Interviewer: The starting design is a minibinder of 89 residues, and its target is the protein TusB from Gammaproteobacteria.

Target sequence: MLHIIKTVSALEDAMPLCSEQDDILLIEDAVYAANSQHNAFSHLKNRSVFVLESDAQARGIANRISPSLTIVNYSGFVELTAKQDKSLTWD

Starting binder: GPLEFFDLEEAFEPYSPEAARELRDPRARREAERAFSILRRIAREELGVPPERLDEIAPMFLKLYHTLVDEPESGLREFLAAYVERLRQ

A model of the two together, with the target as the first chain:
């Protein structure tokens, strides 16, 4: 399953329902959790996590994204949606 | 056109039962129709998708409704461009 997360608070709501095989994509304000110094970053450890580059760039944090996460553009975003049969969006 | 939204609730049920229930609200239905009309226009006018194939983007929109429905036109354009490019591979 692909979990598309739009906010930091939505990330906290989604994590209890994410299985180990699920992919997590951070978009919009959720990209702030991609910095290892952010309080919510601990939810992302040992998970398959992707960050939309354009949203991170728009917020000035692209150079602060943890190297343990994968940065994707819109082509990578589309690939993630094609990889998984189901997507859930959290806002 | 080749994609009919006359029964959006029924079309959404296999992809997102939550979206199907939400579309009982007329405001949510107008937002869904806005987003999908923008995607079809961009596909036809900017990406060269022929009119008879415009319904091929419907499964993508139905699957990703909650991601796409409130996106600004610029985000819809970028996502759709990447989607159409993948289909051409």
């Amino acid at each position: 399953m692909l979990h598309i997360i739009k906010t930091v608070s939505a990330l906290e709501d989604a994590m209890p329902l994410c299985s180990e095989q699920d992919d997590i994509l951070l978009i919009e304000d959720a990209v702030y959790a991609a910095n290892s110094q952010h309080n919510a970053f601990s939810h992302l450890k040992n998970r398959s996590v992707f960050v939309l580059e354009s949203d991170a760039q728009a917020r000035g944090i692209a150079n602060r994204i943890s190297p343990s996460l994968t940065i994707v553009n819109y082509s990578g975003f589309v690939e993630l949606t094609a990889k998984q049969d189901k997507s859930l969006t959290w806002d | 056109g080749p994609l009919e939204f006359f029964d959006l609730e029924e079309a959404f049920e296999p992809y997102s039962p939550e979206a199907a229930r939400e579309l009982r609200d007329p405001r949510a239905r107008r937002e869904a129709e806005r987003a999908f009309s923008i995607l079809r226009r961009i596909a036809r006018e900017e990406l060269g998708v022929p009119p008879e194939r415009l319904d091929e983007i419907a499964p993508m929109f139905l699957k990703l409704y909650h991601t796409l429905v409130d996106e600004p036109e610029s985000g819809l354009r970028e996502f759709l461009a990447a989607y159409v490019e993948r289909l051409r591979q």

How does the binder sit?

Designer: Mainly on its fourth and fifth helices. On helix 4, Lys63 and Leu64 meet target Thr81, His66 meets target Lys6 and Thr89, and Thr67 lies against target Ile4 and Phe77. In the connecting loop, Asp70 pairs with target Lys6, and Glu71 is near target Glu28. Helix 5 covers target Tyr74, Phe77 and Val78, with its Arg86 forming a salt bridge to target Glu79. All structures and outcomes here come from computer prediction, with nothing measured in an assay.

Interviewer: What does the first change, T67A, do?

Designer: It outperforms the start by a wide margin in silico and becomes the current lead. Alanine keeps the contact with target Ile4 but gives up threonine's contact with target Phe77 and hydrogen bond to target Thr89. Binder Leu68 now reaches that phenylalanine, so the smaller side chain may let the helix settle more comfortably.

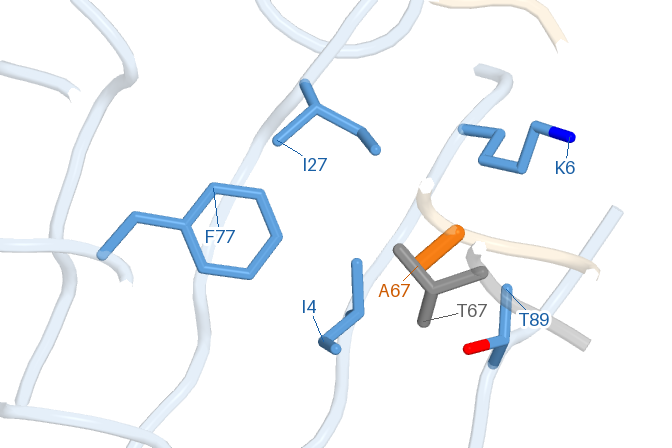
T67A near target Ile4, Phe77 and Thr89, with the old side chain gray, the new one orange and target residues blue. Only one of the repeated predictions is pictured each time, with dashes for its possible hydrogen bonds; the discussion ignores those that don't recur across predictions.

Interviewer: How about D70Y/G75Y/E78Y?

Designer: That is computed to be strongly unfavorable. In the lead, Asp70 has its salt bridge to target Lys6, while Glu78 rests on target Tyr74 and Gly75 grazes it. The variant cannot be placed reliably, so its contacts are unknown. Lost charge pairing and added bulk are both plausible causes.

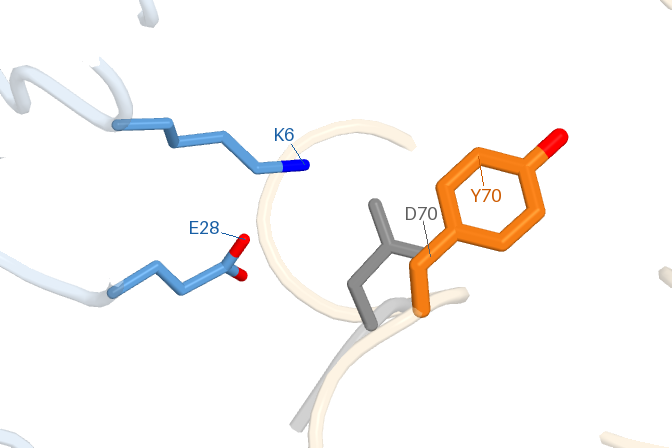
D70Y overlaid on the earlier pose, beside target Lys6 and Glu28.

Interviewer: And L64N?

Designer: It underperforms the current lead in silico. Leucine sits against target Thr81, whereas asparagine only brushes target Thr81 and Ser87, and binder Leu68 loses target Phe77. A shorter, polar side chain probably fills this spot less well.

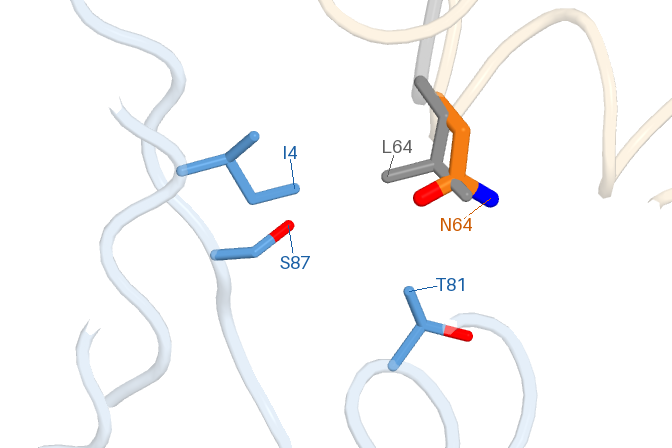
L64N with target Ile4, Thr81 and Ser87.

Interviewer: What happens with E78K/F79Y?

Designer: The pair underperforms badly in silico. The lead's Glu78 touches target Tyr74, and its Phe79 nestles among target Tyr74, Phe77 and Val78. No dependable pose emerges for the variant. Burying a hydroxyl in that hydrophobic patch could be costly, but the neighboring charge reversal might also matter.

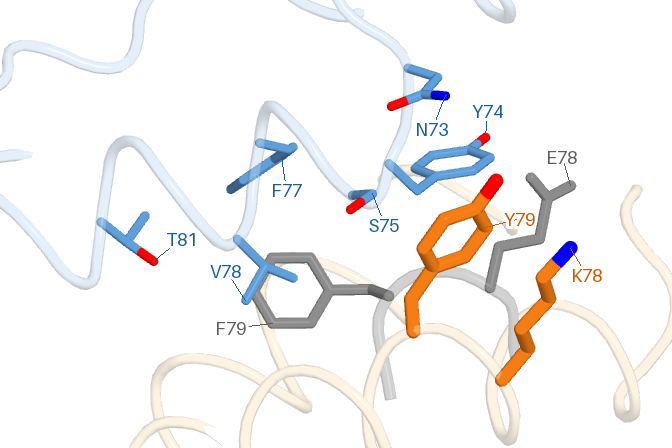
F79Y and E78K near target Tyr74, Phe77 and Val78.

Interviewer: Where does A28G/E71R come out?

Designer: It is computed to be favorable, and both changes join T67A in the current lead. Binder Glu71 sat near two like charges, target Glu28 and Asp55. Arginine forms salt bridges with both and keeps the hydrogen bond to target Tyr74, though binder Leu68 leaves target Phe77. Binder position 28, on helix 3, has no stable contact, so relief of repulsion is the likelier explanation, without being isolated.

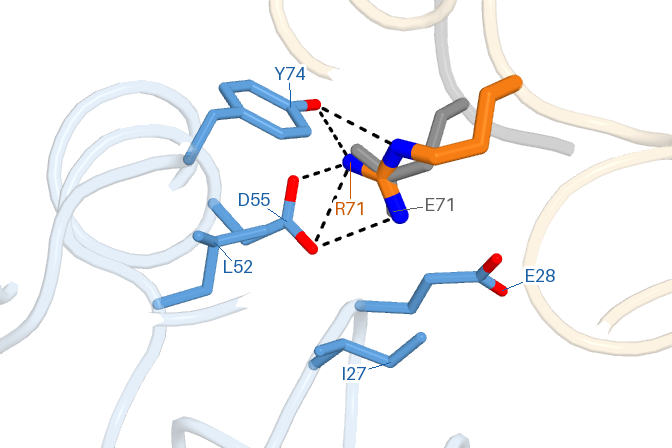
E71R beside target Glu28, Asp55 and Tyr74.

Interviewer: What about E78R/F79I?

Designer: In silico, it underperforms by a large margin. Binder Arg78 still touches target Tyr74, and binder Ile79 keeps target Tyr74 and Phe77 but misses Val78. The phenyl ring may be needed to span that patch, although the charge next door is again reversed too.

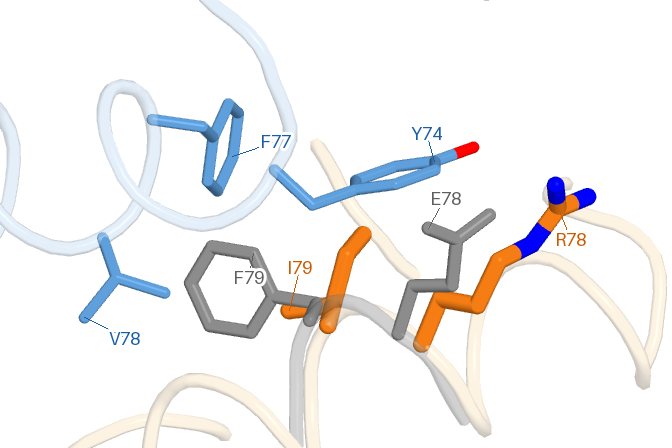
F79I and E78R with target Tyr74, Phe77 and Val78.

Interviewer: How does the round with L64Q/R71H/G75F go?

Designer: It is computed to be very unfavorable. Binder Gln64 stays on target Thr81 and adds a hydrogen bond to target Ser87, and binder Phe75 reaches target Leu52 and Tyr74. Binder His71 hydrogen-bonds to target Glu28, but arginine's salt bridges and bond to target Tyr74 are gone. New contacts don't guarantee improvement, and no single change can be blamed.

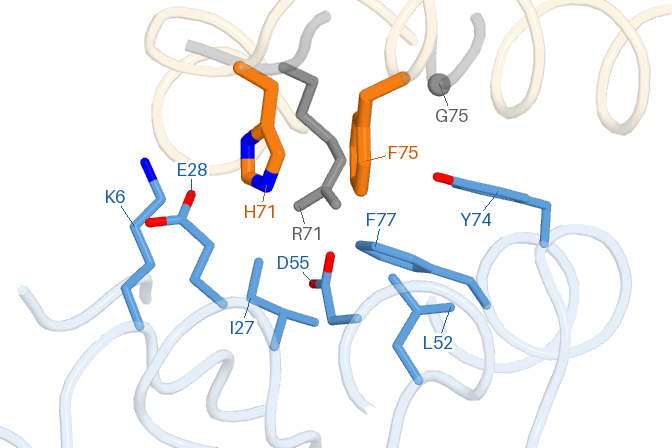
R71H and G75F among target Glu28, Leu52, Asp55 and Tyr74.

Interviewer: And F6E/Y83F?

Designer: That is computed to be about neutral, so the lead stays. Binder position 6 lies in a loop with no lasting target contact. On helix 5, either ring at position 83 rests on target Val78, suggesting the hydroxyl contributes little.

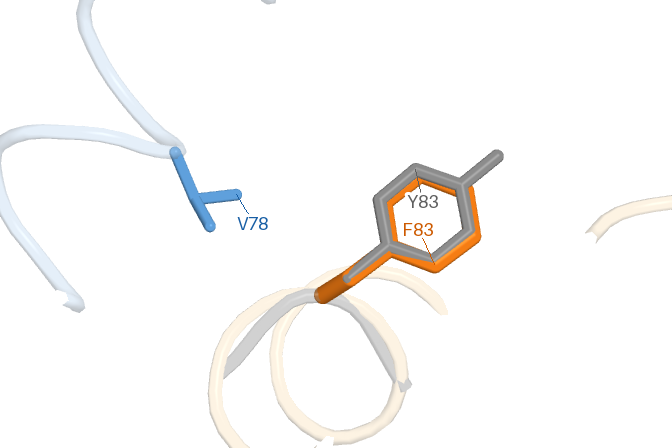
Y83F beside target Val78.

Interviewer: What does A19I/Y83F give?

Designer: It roughly ties the current lead in silico and isn't kept. Neither residue at binder position 19, on helix 2, steadily engages the target, and binder Phe83 again preserves tyrosine's contact with target Val78.

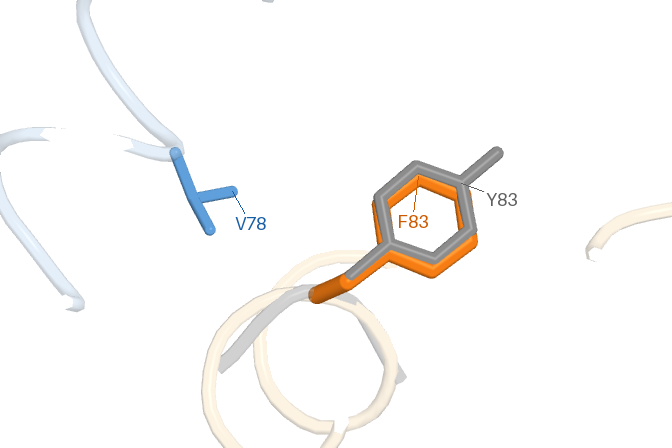
Target Val78 with the binder's Y83F change.

Interviewer: How does D70E/Y83R/R86K fare?

Designer: It underperforms severely in silico. The lead's Asp70 and Arg86 form salt bridges with target Lys6 and Glu79, and its Tyr83 covers target Val78. The variant's placement is too uncertain to describe replacements. Two changes preserve charge but alter reach, and the other puts a charge by a hydrophobic residue; any could contribute.

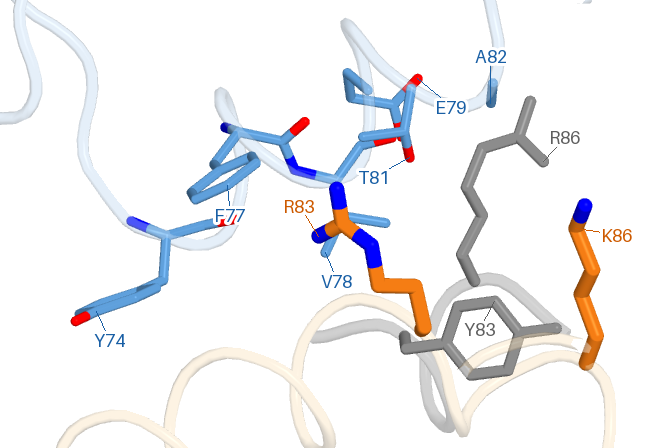
R86K and Y83R overlaid on the earlier pose, near target Val78, Glu79 and Ala82.

Interviewer: What comes of H66Q/E78L/A82F?

Designer: The set is computed to be highly unfavorable. Binder Gln66 retains the backbone hydrogen bond to target Lys6 and contact with target Thr89, and binder Leu78 stays on target Tyr74. Binder Phe82 adds target Tyr74 to the Ser75 and Val78 that alanine touched, while binder Arg86 loses that valine. Crowding is possible, but the contacts don't explain so large a drop.

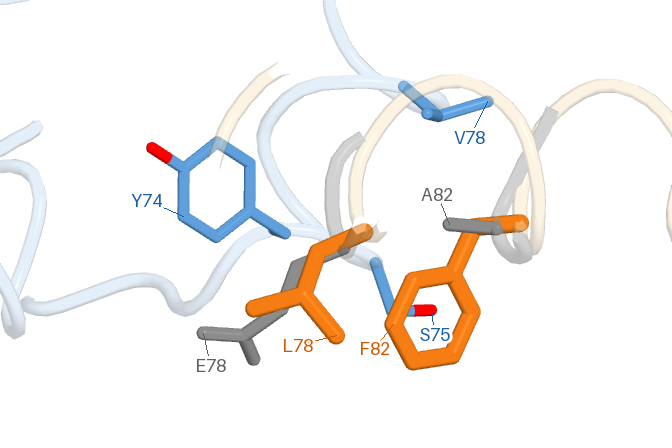
A82F and E78L with target Tyr74, Ser75 and Val78.

Interviewer: And R71H/E78Q?

Designer: In silico it is about level, leaving the current lead in place. Binder His71 trades the salt bridges for packing and hydrogen bonds with target Glu28 and Tyr74, and binder Gln78 still touches that tyrosine. A neutral polar partner for the acidic patch may therefore be enough, and histidine alone is unlikely to explain the result of L64Q/R71H/G75F.

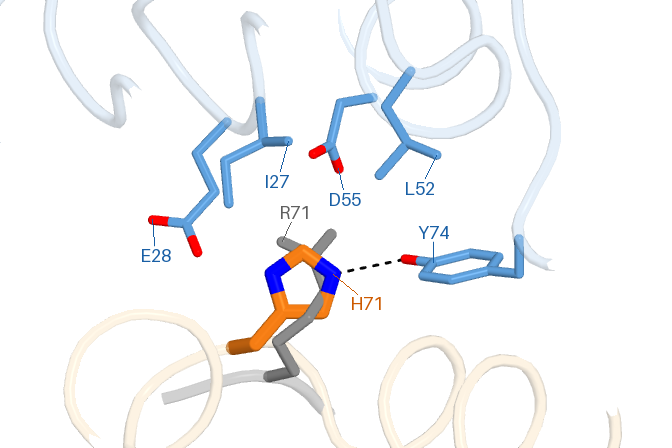
R71H near target Glu28, Asp55 and Tyr74.

Interviewer: What is the result for L64E/E78D/R86V?

Designer: It underperforms heavily in silico. Binder Glu64 adds hydrogen bonds to target Thr81 and Ser87, and binder Asp78 keeps target Tyr74. But binder Val86 only skims target Val78, losing arginine's broader packing and its salt bridge to target Glu79. The pose shifts, and binder Ala82 comes off target Val78. Helix 5 may have lost an anchor, though the three effects can't be separated.

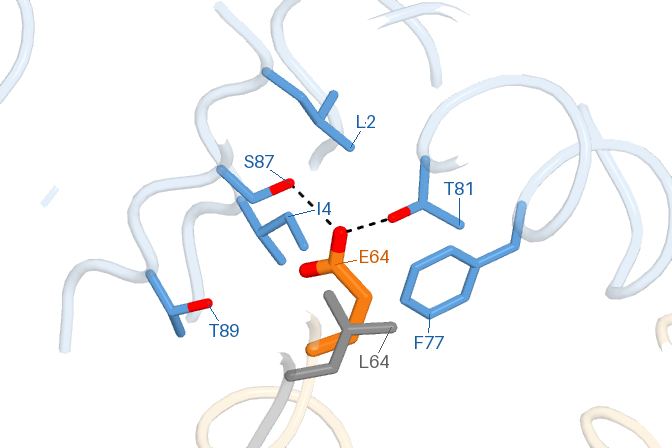
L64E beside target Thr81 and Ser87.

Interviewer: How about D25S/L64R/R71M?

Designer: This round is computed to be markedly unfavorable. Binder loop position 25 has no consistent contact either way, and binder Arg64 adds hydrogen bonds to target Thr81. Binder Met71 lies against target Phe77, abandoning arginine's bonds to target Glu28, Asp55 and Tyr74. Leaving those polar groups unpartnered may hurt, as may replacing the leucine.

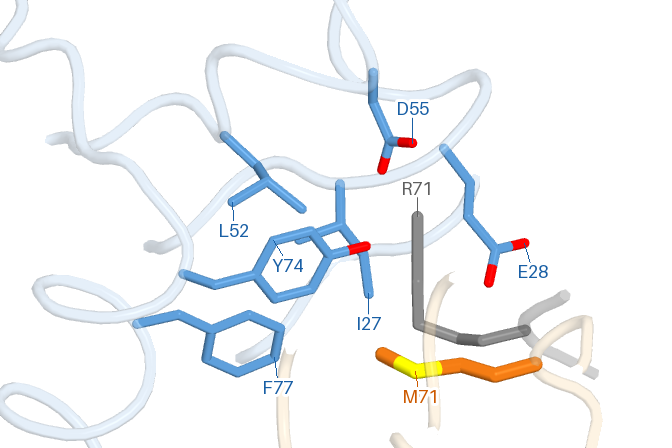
R71M among target Glu28, Asp55, Tyr74 and Phe77.

Interviewer: What happens with L64S/A67M/F79M?

Designer: It greatly underperforms the current lead in silico. Binder Met67 reaches target Ile27, Leu52, Tyr74 and Phe77 instead of Ile4. Binder Ser64 touches target Phe77 instead of Thr81, binder Met79 misses target Val78, and binder Arg71 loses its bridge to target Glu28. Bulk at position 67 may disturb the fit, consistent with the first round, but the other changes could share the cost.

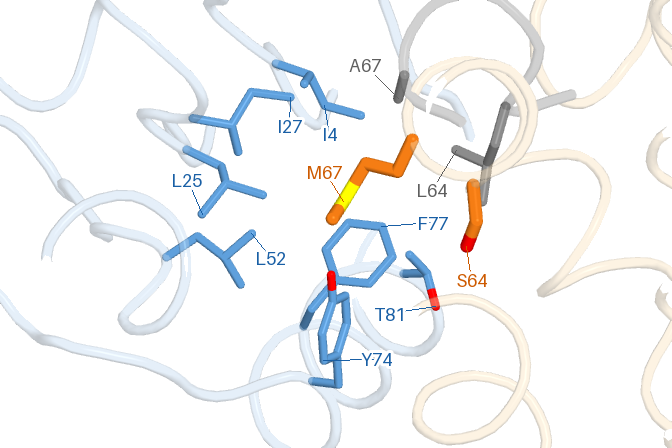
A67M and L64S with target Ile4, Ile27, Leu52, Phe77 and Thr81.

Interviewer: And R53E/L54E/Y83F?

Designer: It outperforms the current lead in silico, and all three changes are kept. Binder Phe83 rests on target Val78 as tyrosine did, while binder positions 53 and 54, on helix 4, make no persistent target contact before or after. The neutral rounds containing Y83F point toward the glutamates, but the contacts don't account for the gain.

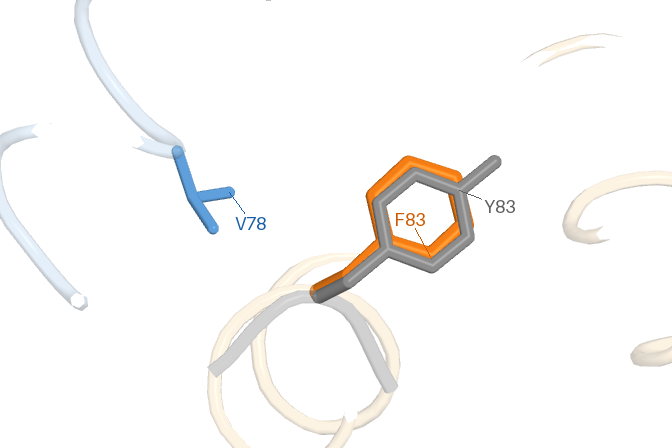
Y83F next to target Val78.

Interviewer: Which design is best overall?

Designer: That one, carrying A28G/R53E/L54E/T67A/E71R/Y83F. It far outperforms the start in silico, with a confidently predicted interface.

Its sequence: GPLEFFDLEEAFEPYSPEAARELRDPRGRREAERAFSILRRIAREELGVPPEEEDEIAPMFLKLYHALVDRPESGLREFLAAFVERLRQ

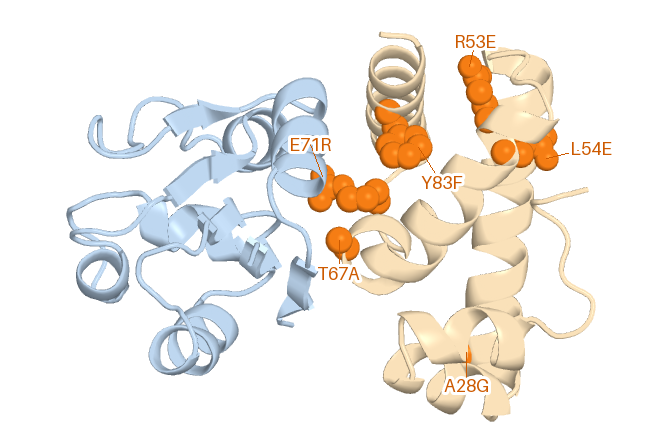
The whole final complex, with the target pale blue, the binder pale orange and side chains that differ from the start as orange spheres.

Interviewer: What does TusB want from a binder?

Designer: On binder helix 4, the predictions favor a small alanine at 67 against target Ile4, and leucine at 64 against target Thr81. Only those preferences rest on single changes. In the binder's loop, they favor keeping Asp70 opposite target Lys6, and a hydrogen-bond donor at 71 for target Glu28 and Tyr74: arginine, which also pairs with target Asp55, or possibly histidine.

On binder helix 5, they favor Phe79 across target Tyr74, Phe77 and Val78, a small residue at 82, phenylalanine or tyrosine at 83, and Arg86 reaching target Glu79. They argue against polar replacements for binder Leu64, bulk at binder positions 67, 75 and 82, and an acidic or purely hydrophobic residue at 71, though most of those warnings come from combined changes.